Nanobody variants against a putative dioxygenase ferredoxin subunit

The target is a putative dioxygenase ferredoxin subunit from Gammaproteobacteria, possibly a single domain of the full protein. Its binding site spans several strands and adjoining loops, where hydrophobic side chains lie among many acidic residues and a few arginines.

Target sequence: MTSSDWTAVARVGEIPDQQCLRCDIDDEPIAVYNLRGEYFAIEDRCSHDDGELADGWVENGCAVCPRHGARFDIRTGRVTAPPAYEDIHSFPLRVVGDVIEVYDDRD

Starting nanobody (VHH) sequence: QVQLQESGGGLVQAGGSLRLSCTTSGFTVSYGALSWFRQAPGEEREFVGAIRLRDGSTDYADSVKGRFTISRDNAKNTFYLQMNSLKTEDTAVYYCAKSNVSALVRDEAFVSYWGQGTQVTVSS

Backbone model:
């Protein structure tokens, strides 16, 4: 039984387009984004300085860290602009009914 | 592992006051909330109030607003529910809970961890 592996993080409609919602999975912070009705979950962490990406904004499908402007592709967690140079984790996500769930697949 | 333990329940006369404690362990950084729910016999569990862990803001059910206050003591890893002007309808088992999502504190579907509960009985 693995129902404890998926974490309810939002309902559909609770996250405005091009914005995110902060939540915890396994007691660690993530951000869940809405990009034109599709949902994605990444670490809420800039790999440059551990700043919170959720304090920033979205441009062209990337989360922009407000501290020094590092950018991460929201769909994949890939770093796309300096001063960060390491990817952040992207989490499996599913919608069950009107509930968005995220799975922590990190070891 | 997150653990939550309530204490401080008991018998109190209507109009009195009682302070509940929730001792916590196993979480350090959180975007969620520490919430209180209650359940009277034969009733569904209902939201009482929450304190958001990131910014300390609070939310209260209308039935307790102005009478109940949630606070925290980070040095003791403890959250408090101060209950004033108690009424007989406040009689219930009170649970502390860890919610994953600060925007959805009233919805127990987003609670990840529950305490065991502490009984509060308000006599007339």
């Amino acid at each position: 039984m693995t129902s404890s592996d998926w974490t309810a993080v939002a309902r559909v409609g609770e996250i405005p387009d091009q914005q995110c919602l902060r939540c915890d999975i396994d007691d660690e912070p993530i951000a869940v984004y809405n990009l034109r009705g599709e949902y994605f979950a990444i670490e809420d962490r800039c790999s440059h300085d551990d700043g919170e990406l959720a304090d920033g904004w979205v441009e062209n499908g990337c989360a922009v860290c407000p501290r020094h402007g590092a950018r991460f592709d929201i769909r994949t967690g890939r770093v796309t602009a300096p001063p960060a140079y390491e990817d952040i984790h992207s989490f499996p996500l599913r919608v069950v009914g009107d509930v968005i769930e995220v799975y922590d697949d990190r070891d | 592992q997150v653990q939550l333990q309530e204490s401080g329940g008991g018998l109190v006369q209507a109009g009195g006051s009682l302070r509940l404690s929730c001792t916590t362990s196993g979480f350090t950084v959180s975007y969620g909330a520490l919430s209180w729910f209650r359940q009277a016999p034969g009733e569904e569990r209902e939201f009482v109030g929450a304190i958001r862990l990131r910014d300390g803001s609070t939310d209260y059910a209308d039935s307790v607003k102005g009478r109940f206050t949630i606070s925290r003591d980070n040095a003791k890893n403890t959250f408090y529910l101060q209950m004033n002007s108690l009424k007989t309808e406040d009689t219930a088992v009170y649970y502390c809970a860890k919610s994953n999502v600060s925007a959805l504190v009233r919805d127990e579907a987003f609670v990840s961890y529950w305490g065991q509960g502490t009984q509060v009985t308000v006599s007339s």

All structures and binding effects described here come from computation rather than experiment. Residues are numbered sequentially along each chain, not by an antibody scheme. In the starting complex, the binder's CDR1 lies over target R22, C23 and D24, CDR2 reaches target E52 and D55, and CDR3 covers the target strand from A8 to R11 while also meeting D24. Each design is compared with the parent sequence, the best one at that point.

Design 1. The mutation G32R replaces a CDR1 glycine whose backbone hydrogen bonds to target D24. The design ranks lower and is set aside. The complex cannot be modelled reliably, but one possibility is that arginine is too bulky here, despite the acidic surroundings.

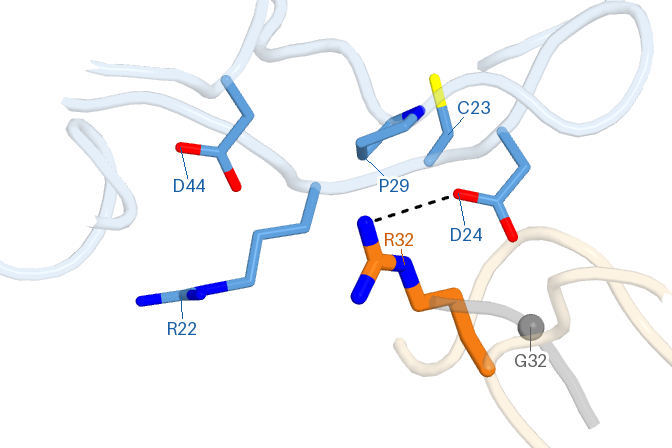
G32R is shown near target R22, D24 and D44, with the old residue in gray, the new one in orange and target residues in blue. Throughout, dashed lines are the polar contacts of just the one model drawn; the text goes by what most predictions agree on, which may be fewer bonds.

Design 2. In CDR3, N100R changes a residue whose main chain hydrogen bonds to that of target D24. Predicted affinity rises, and R100 enters the parent sequence. Arginine keeps that bond, lies against target T7 and V9, and hydrogen bonds to the A8 backbone, so its longer reach probably accounts for the gain. CDR1 also adjusts: binder S30, Y31 and G32 lose hydrogen bonds to target D24, while binder V29 gains contact with target D24 and D27.

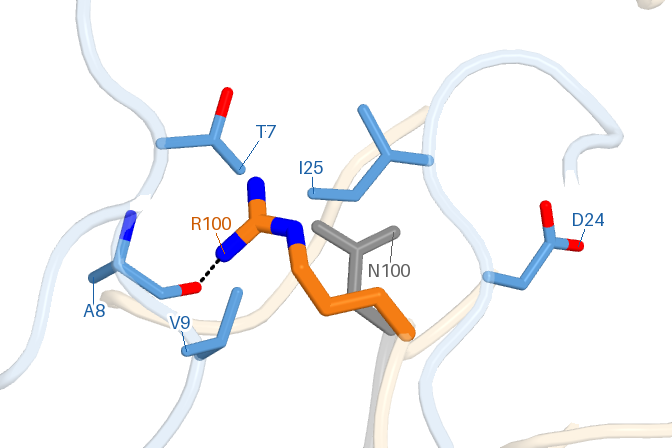
N100R is shown with target T7, A8, V9 and D24.

Design 3. Y31K and V101D are made together. In CDR1, Y31 rests against target R22, C23, P29, D44 and E52 and hydrogen bonds to D44, while V101 in CDR3 touches target L21 and C23. The predicted effect is strongly negative, and neither mutation is kept. No dependable binding geometry emerges. Both put a charge where a side chain provided packing, a plausible cost that cannot be divided between them.

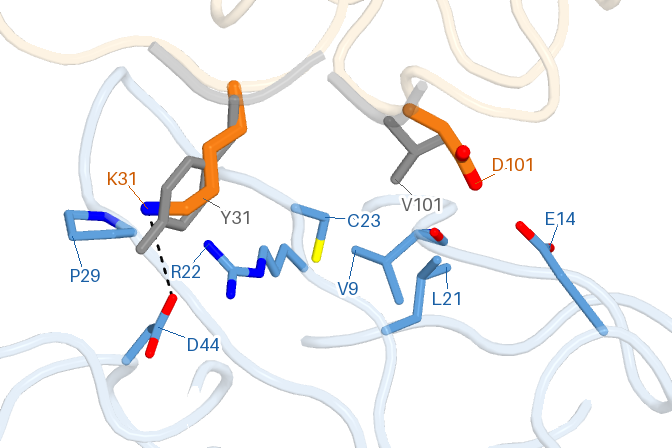
Y31K and V101D appear beside target L21, R22, C23, P29 and D44.

Design 4. Y31R alone exchanges the same tyrosine, with its packing and its bond to target D44, for arginine. Predicted affinity falls steeply, so Y31 stays. The nanobody's placement is uncertain, but the result suggests that a positive charge near target D44 and E52 cannot stand in for the phenol ring.

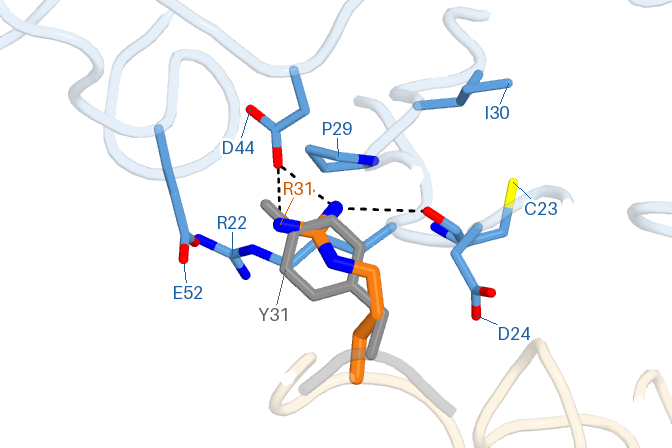
Y31R is shown among target R22, P29, D44 and E52.

Design 5. Y31F removes the tyrosine hydroxyl near target D44, and R54H replaces a CDR2 arginine that lies against target R22 and forms salt bridges with E52 and D55. The pair ranks far lower and is dropped. The model gives no trustworthy arrangement of the complex. Phenylalanine lacks a side-chain hydrogen bond donor and histidine is short and mostly neutral, so either could be responsible.

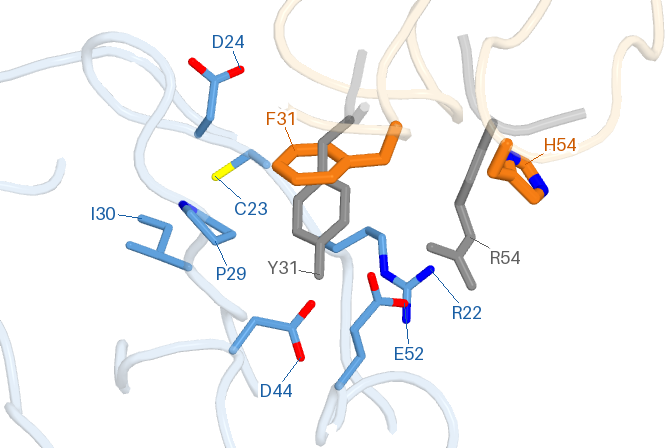
Y31F and R54H are drawn with target R22, D44 and E52.

Design 6. V29H in CDR1 is paired with A103N in CDR3. V29 contacts target D24, D27 and P29, whereas A103 only grazes target E14. Predicted affinity is essentially unchanged, and the parent sequence stands. H29 keeps the packing and trades a backbone hydrogen bond to target D27 for a bond to D24, while N103 meets target L21. These changes may be minor or may offset each other.

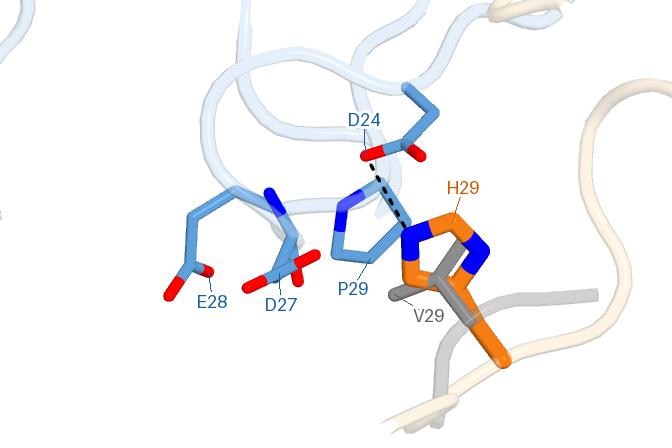
V29H is shown against target D24, D27 and P29.

Design 7. R54K puts lysine in place of the arginine that pairs with target E52 and D55. The mutation is predicted to impair binding and is not retained. Lysine still touches target R22 and pairs with E52, but the D55 salt bridge disappears, as does the contact between binder V101 and target C23. Arginine's broad guanidinium group seems better able to span both carboxylates.

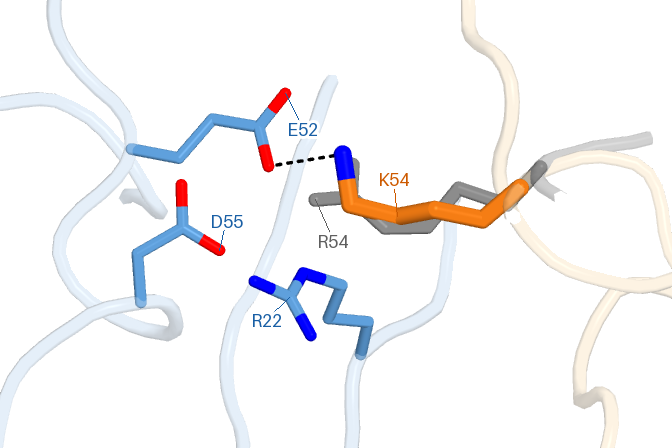
R54K appears with target R22, E52 and D55.

Design 8. R100L substitutes leucine for the arginine that touches target T7 and V9 and bonds to the backbones of A8 and D24. The design ranks far lower, leaving R100 in place. Its contacts cannot be assigned with confidence, although a branched, nonpolar side chain could not supply the hydrogen bond to target A8.

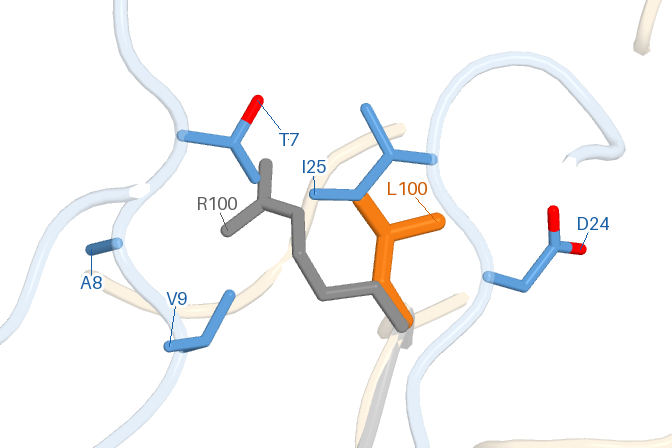
R100L is drawn beside target T7, A8, V9 and D24.

Design 9. A109L enlarges a CDR3 alanine that makes only marginal contact with target A8. It is predicted to boost binding greatly, and L109 joins R100 in the parent sequence. Leucine settles against target A8 and V99. It probably fills space that alanine leaves open, burying nonpolar surface without disturbing other contacts.

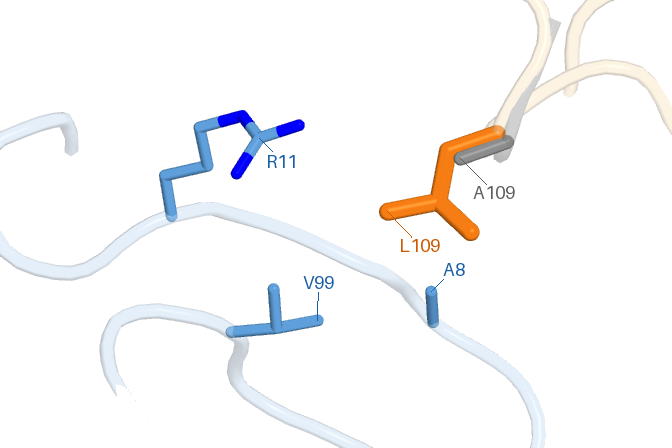
A109L is shown with target A8, R11 and V99.

Design 10. R100Y places an aromatic ring where arginine now touches target T7 and bonds to the A8 and D24 backbones. Predicted affinity falls sharply, and the mutation is discarded. No reliable model of the complex results. The rigid ring may be unable to follow the path that a flexible polar chain takes toward target A8.

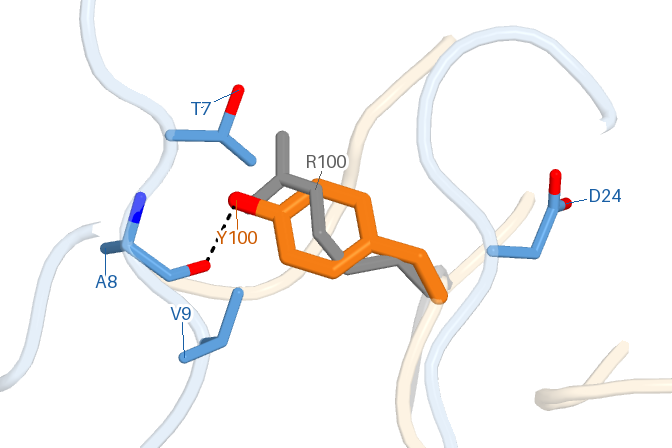
R100Y appears near target T7, A8, V9 and D24.

Design 11. R100K keeps the positive charge of the same residue, next to target T7, A8 and D24. The predicted effect is large and negative, so R100 remains. Lysine reproduces the contacts of arginine, and binder V29 additionally touches target E28. The contacts do not explain the loss, but charge alone is evidently insufficient here.

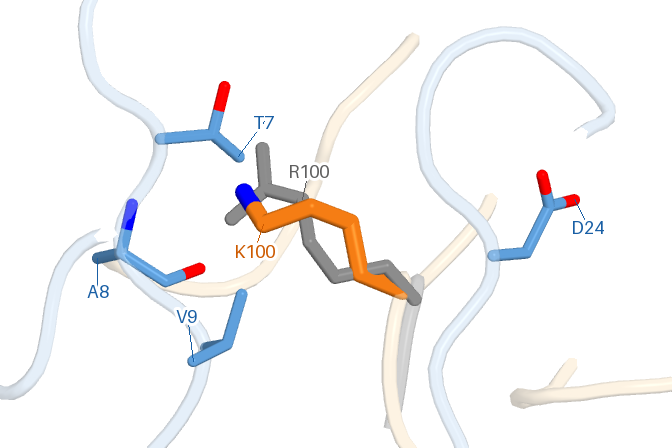
R100K is shown beside target T7, A8, V9 and D24.

Design 12. V29S is combined with R100K, altering the valine against target D24, D27 and P29 and the arginine beside target T7 and A8. This design ranks far below the parent sequence and is not carried forward. S29 hydrogen bonds to target D24 but loses packing against D24 and P29, while K100 keeps its hydrogen bonds and adds packing against target A8, C23 and D24. Given design 11, the lysine could be enough to cause the decline.

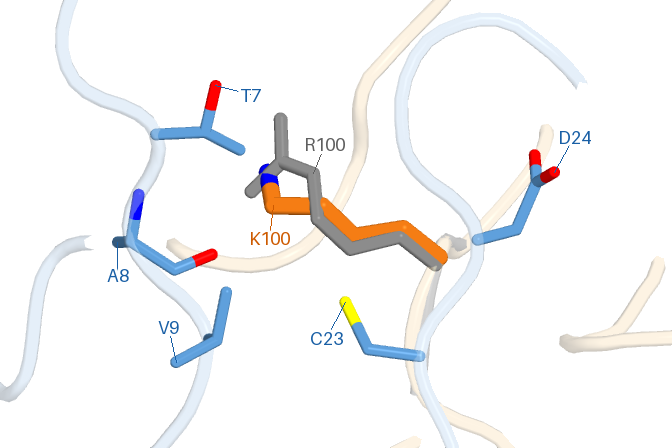
R100K is drawn with target T7, A8, C23 and D24.

Design 13. F27M and V29T both lie in CDR1, where F27 just brushes target D27 and V29 touches target D24, D27 and P29. Together they are predicted to diminish binding, and both are dropped. M27 remains peripheral, and T29 hydrogen bonds to target D24 but packs less widely. Among other shifts, binder R54 loses its salt bridge to target D55 and binder V101 leaves target C23. These indirect losses may matter, but neither mutation can be singled out.

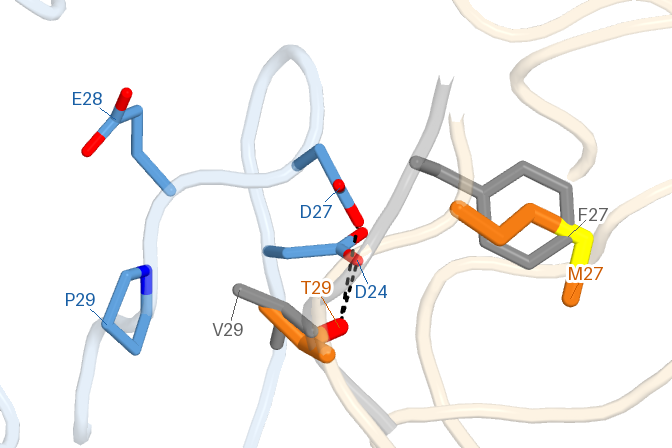
V29T and F27M appear with target D24, D27, E28 and P29.

Design 14. V29G removes the side chain that lies against target D24, D27 and P29. The design ranks about level with the parent sequence, which keeps V29. Glycine preserves the backbone hydrogen bond to target D27, and binder R100 and L104 gain contacts with target C23 and L21, respectively. The valine's packing appears to be either modest in value or readily compensated.

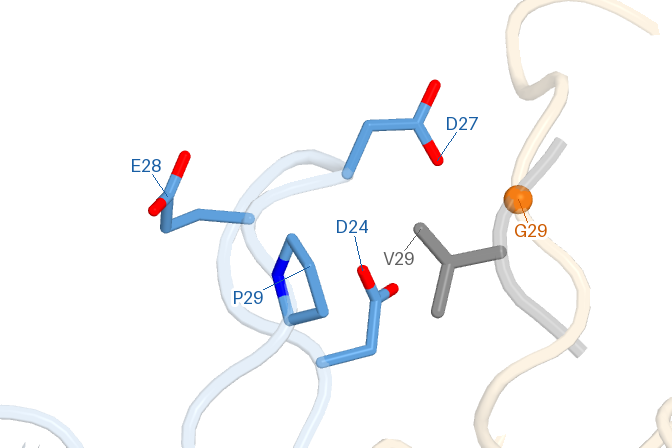
V29G is shown near target D24, D27 and P29.

Design 15. T28R changes a CDR1 threonine that hydrogen bonds to target D27, and D107G removes a CDR3 aspartate paired with target R11. Predicted affinity falls markedly, and neither is adopted. R28 forms a salt bridge with target D27, while G107 has no lasting contact. Loss of the R11 pairing or a looser CDR3 could outweigh the new bridge, though the two mutations are not tested separately.

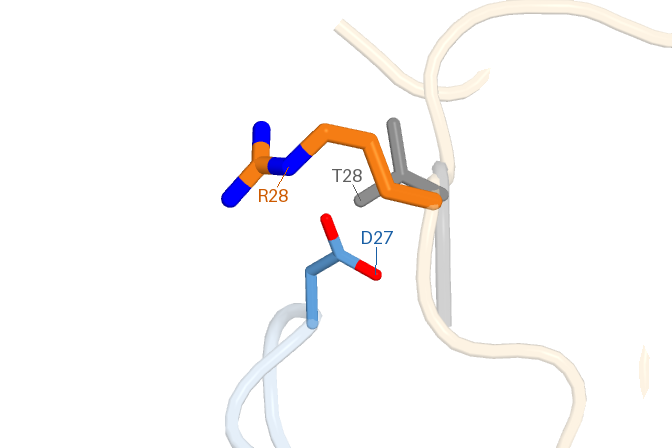
T28R is drawn next to target D27.

Design 16. Y31K, this time alone, replaces the tyrosine that touches target R22, C23, D24, P29, D44 and E52. It is predicted to impair binding severely, and Y31 is retained. Lysine forms a salt bridge with target E52 but otherwise touches only P29, and binder T28 and V29 lose their backbone bonds to target D27. As with Y31R, charge appears to be a poor exchange for broad packing and the hydrogen bond to target D44.

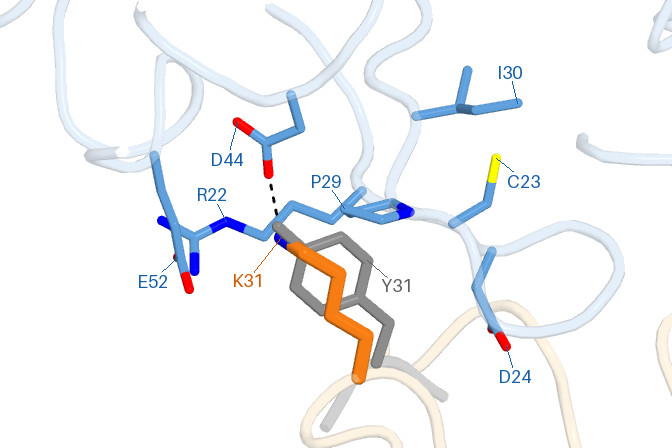
Y31K appears among target R22, P29, D44 and E52.

Design 17. R100Q and L104N both alter CDR3, where R100 contacts target T7, A8 and D24, and L104 rests against target A10 and E14. The predicted effect is positive, and both enter the parent sequence. Glutamine preserves the contacts of arginine without a charge, and N104 hydrogen bonds to target E14. An amide may suit that carboxylate better than leucine does, but the gain can be assigned only to the pair.

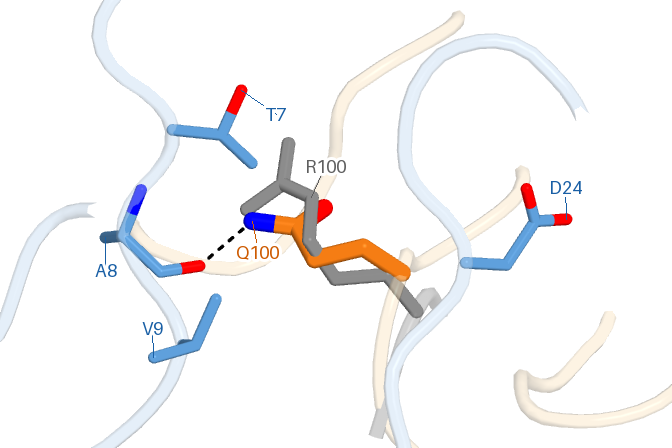
R100Q is shown with target T7, A8, V9 and D24.

Design 18. K98Q neutralizes the CDR3 lysine that forms a salt bridge with target D24. The design ranks much lower, so K98 stays. Glutamine finds no stable partner on the target, and CDR1 gives up contacts with target D27 while gaining others with D24. The salt bridge probably contributes directly and may also help to position CDR1.

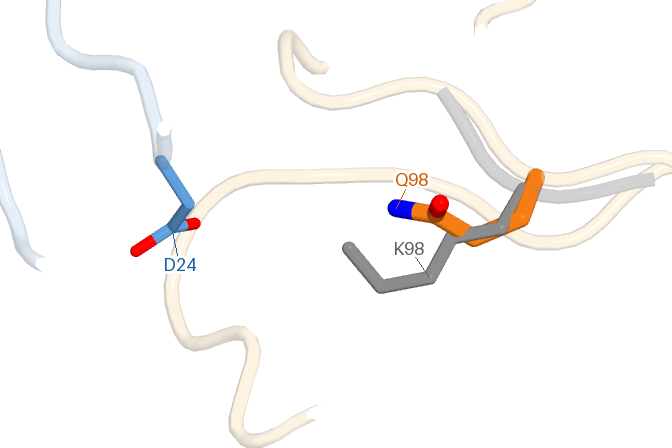
K98Q is drawn beside target D24.

The best sequence overall is design 17, which ranks far higher than the starting nanobody and has a confidently predicted interface. It differs from the start by N100Q, L104N and A109L.

Final sequence: QVQLQESGGGLVQAGGSLRLSCTTSGFTVSYGALSWFRQAPGEEREFVGAIRLRDGSTDYADSVKGRFTISRDNAKNTFYLQMNSLKTEDTAVYYCAKSQVSANVRDELFVSYWGQGTQVTVSS

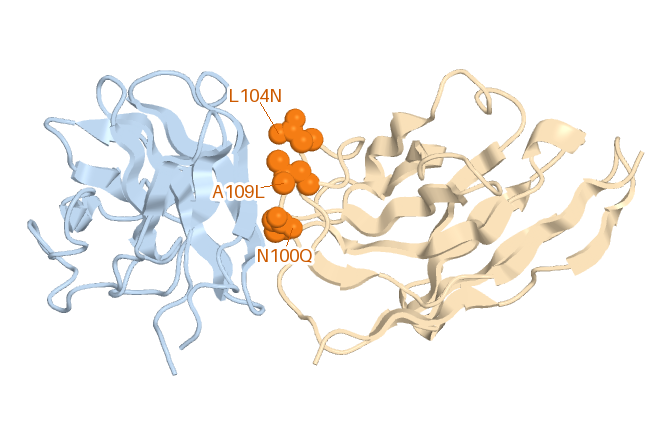
The whole final complex is shown with the target in pale blue, the binder in pale orange and the side chains that differ from the start as orange spheres.

The predictions favor a binder that combines close packing with well-placed polar groups. Position 31 calls for tyrosine, which covers the target surface around R22, C23 and P29 and bonds to D44. Lysine at 98 pairs with target D24, and arginine at 54 spans target E52 and D55. Leucine at 109, against target A8 and V99, gives the largest predicted gain and extends the hydrophobic contact made by binder V101 and F110. Valine at 101 and aspartate at 107, the partner of target R11, seem worth keeping, although each is changed only alongside another residue.

At binder position 100, the favored side chains are long and end in a planar polar group that reaches the target A8 backbone: arginine, or glutamine together with an asparagine at 104 facing target E14. Binder position 29 is more tolerant. The predictions argue against leucine, tyrosine or lysine at 100, arginine at 32, and giving up the existing salt bridges. They also disfavor trading the tyrosine at 31 for a positive charge, however acidic the surrounding target surface looks.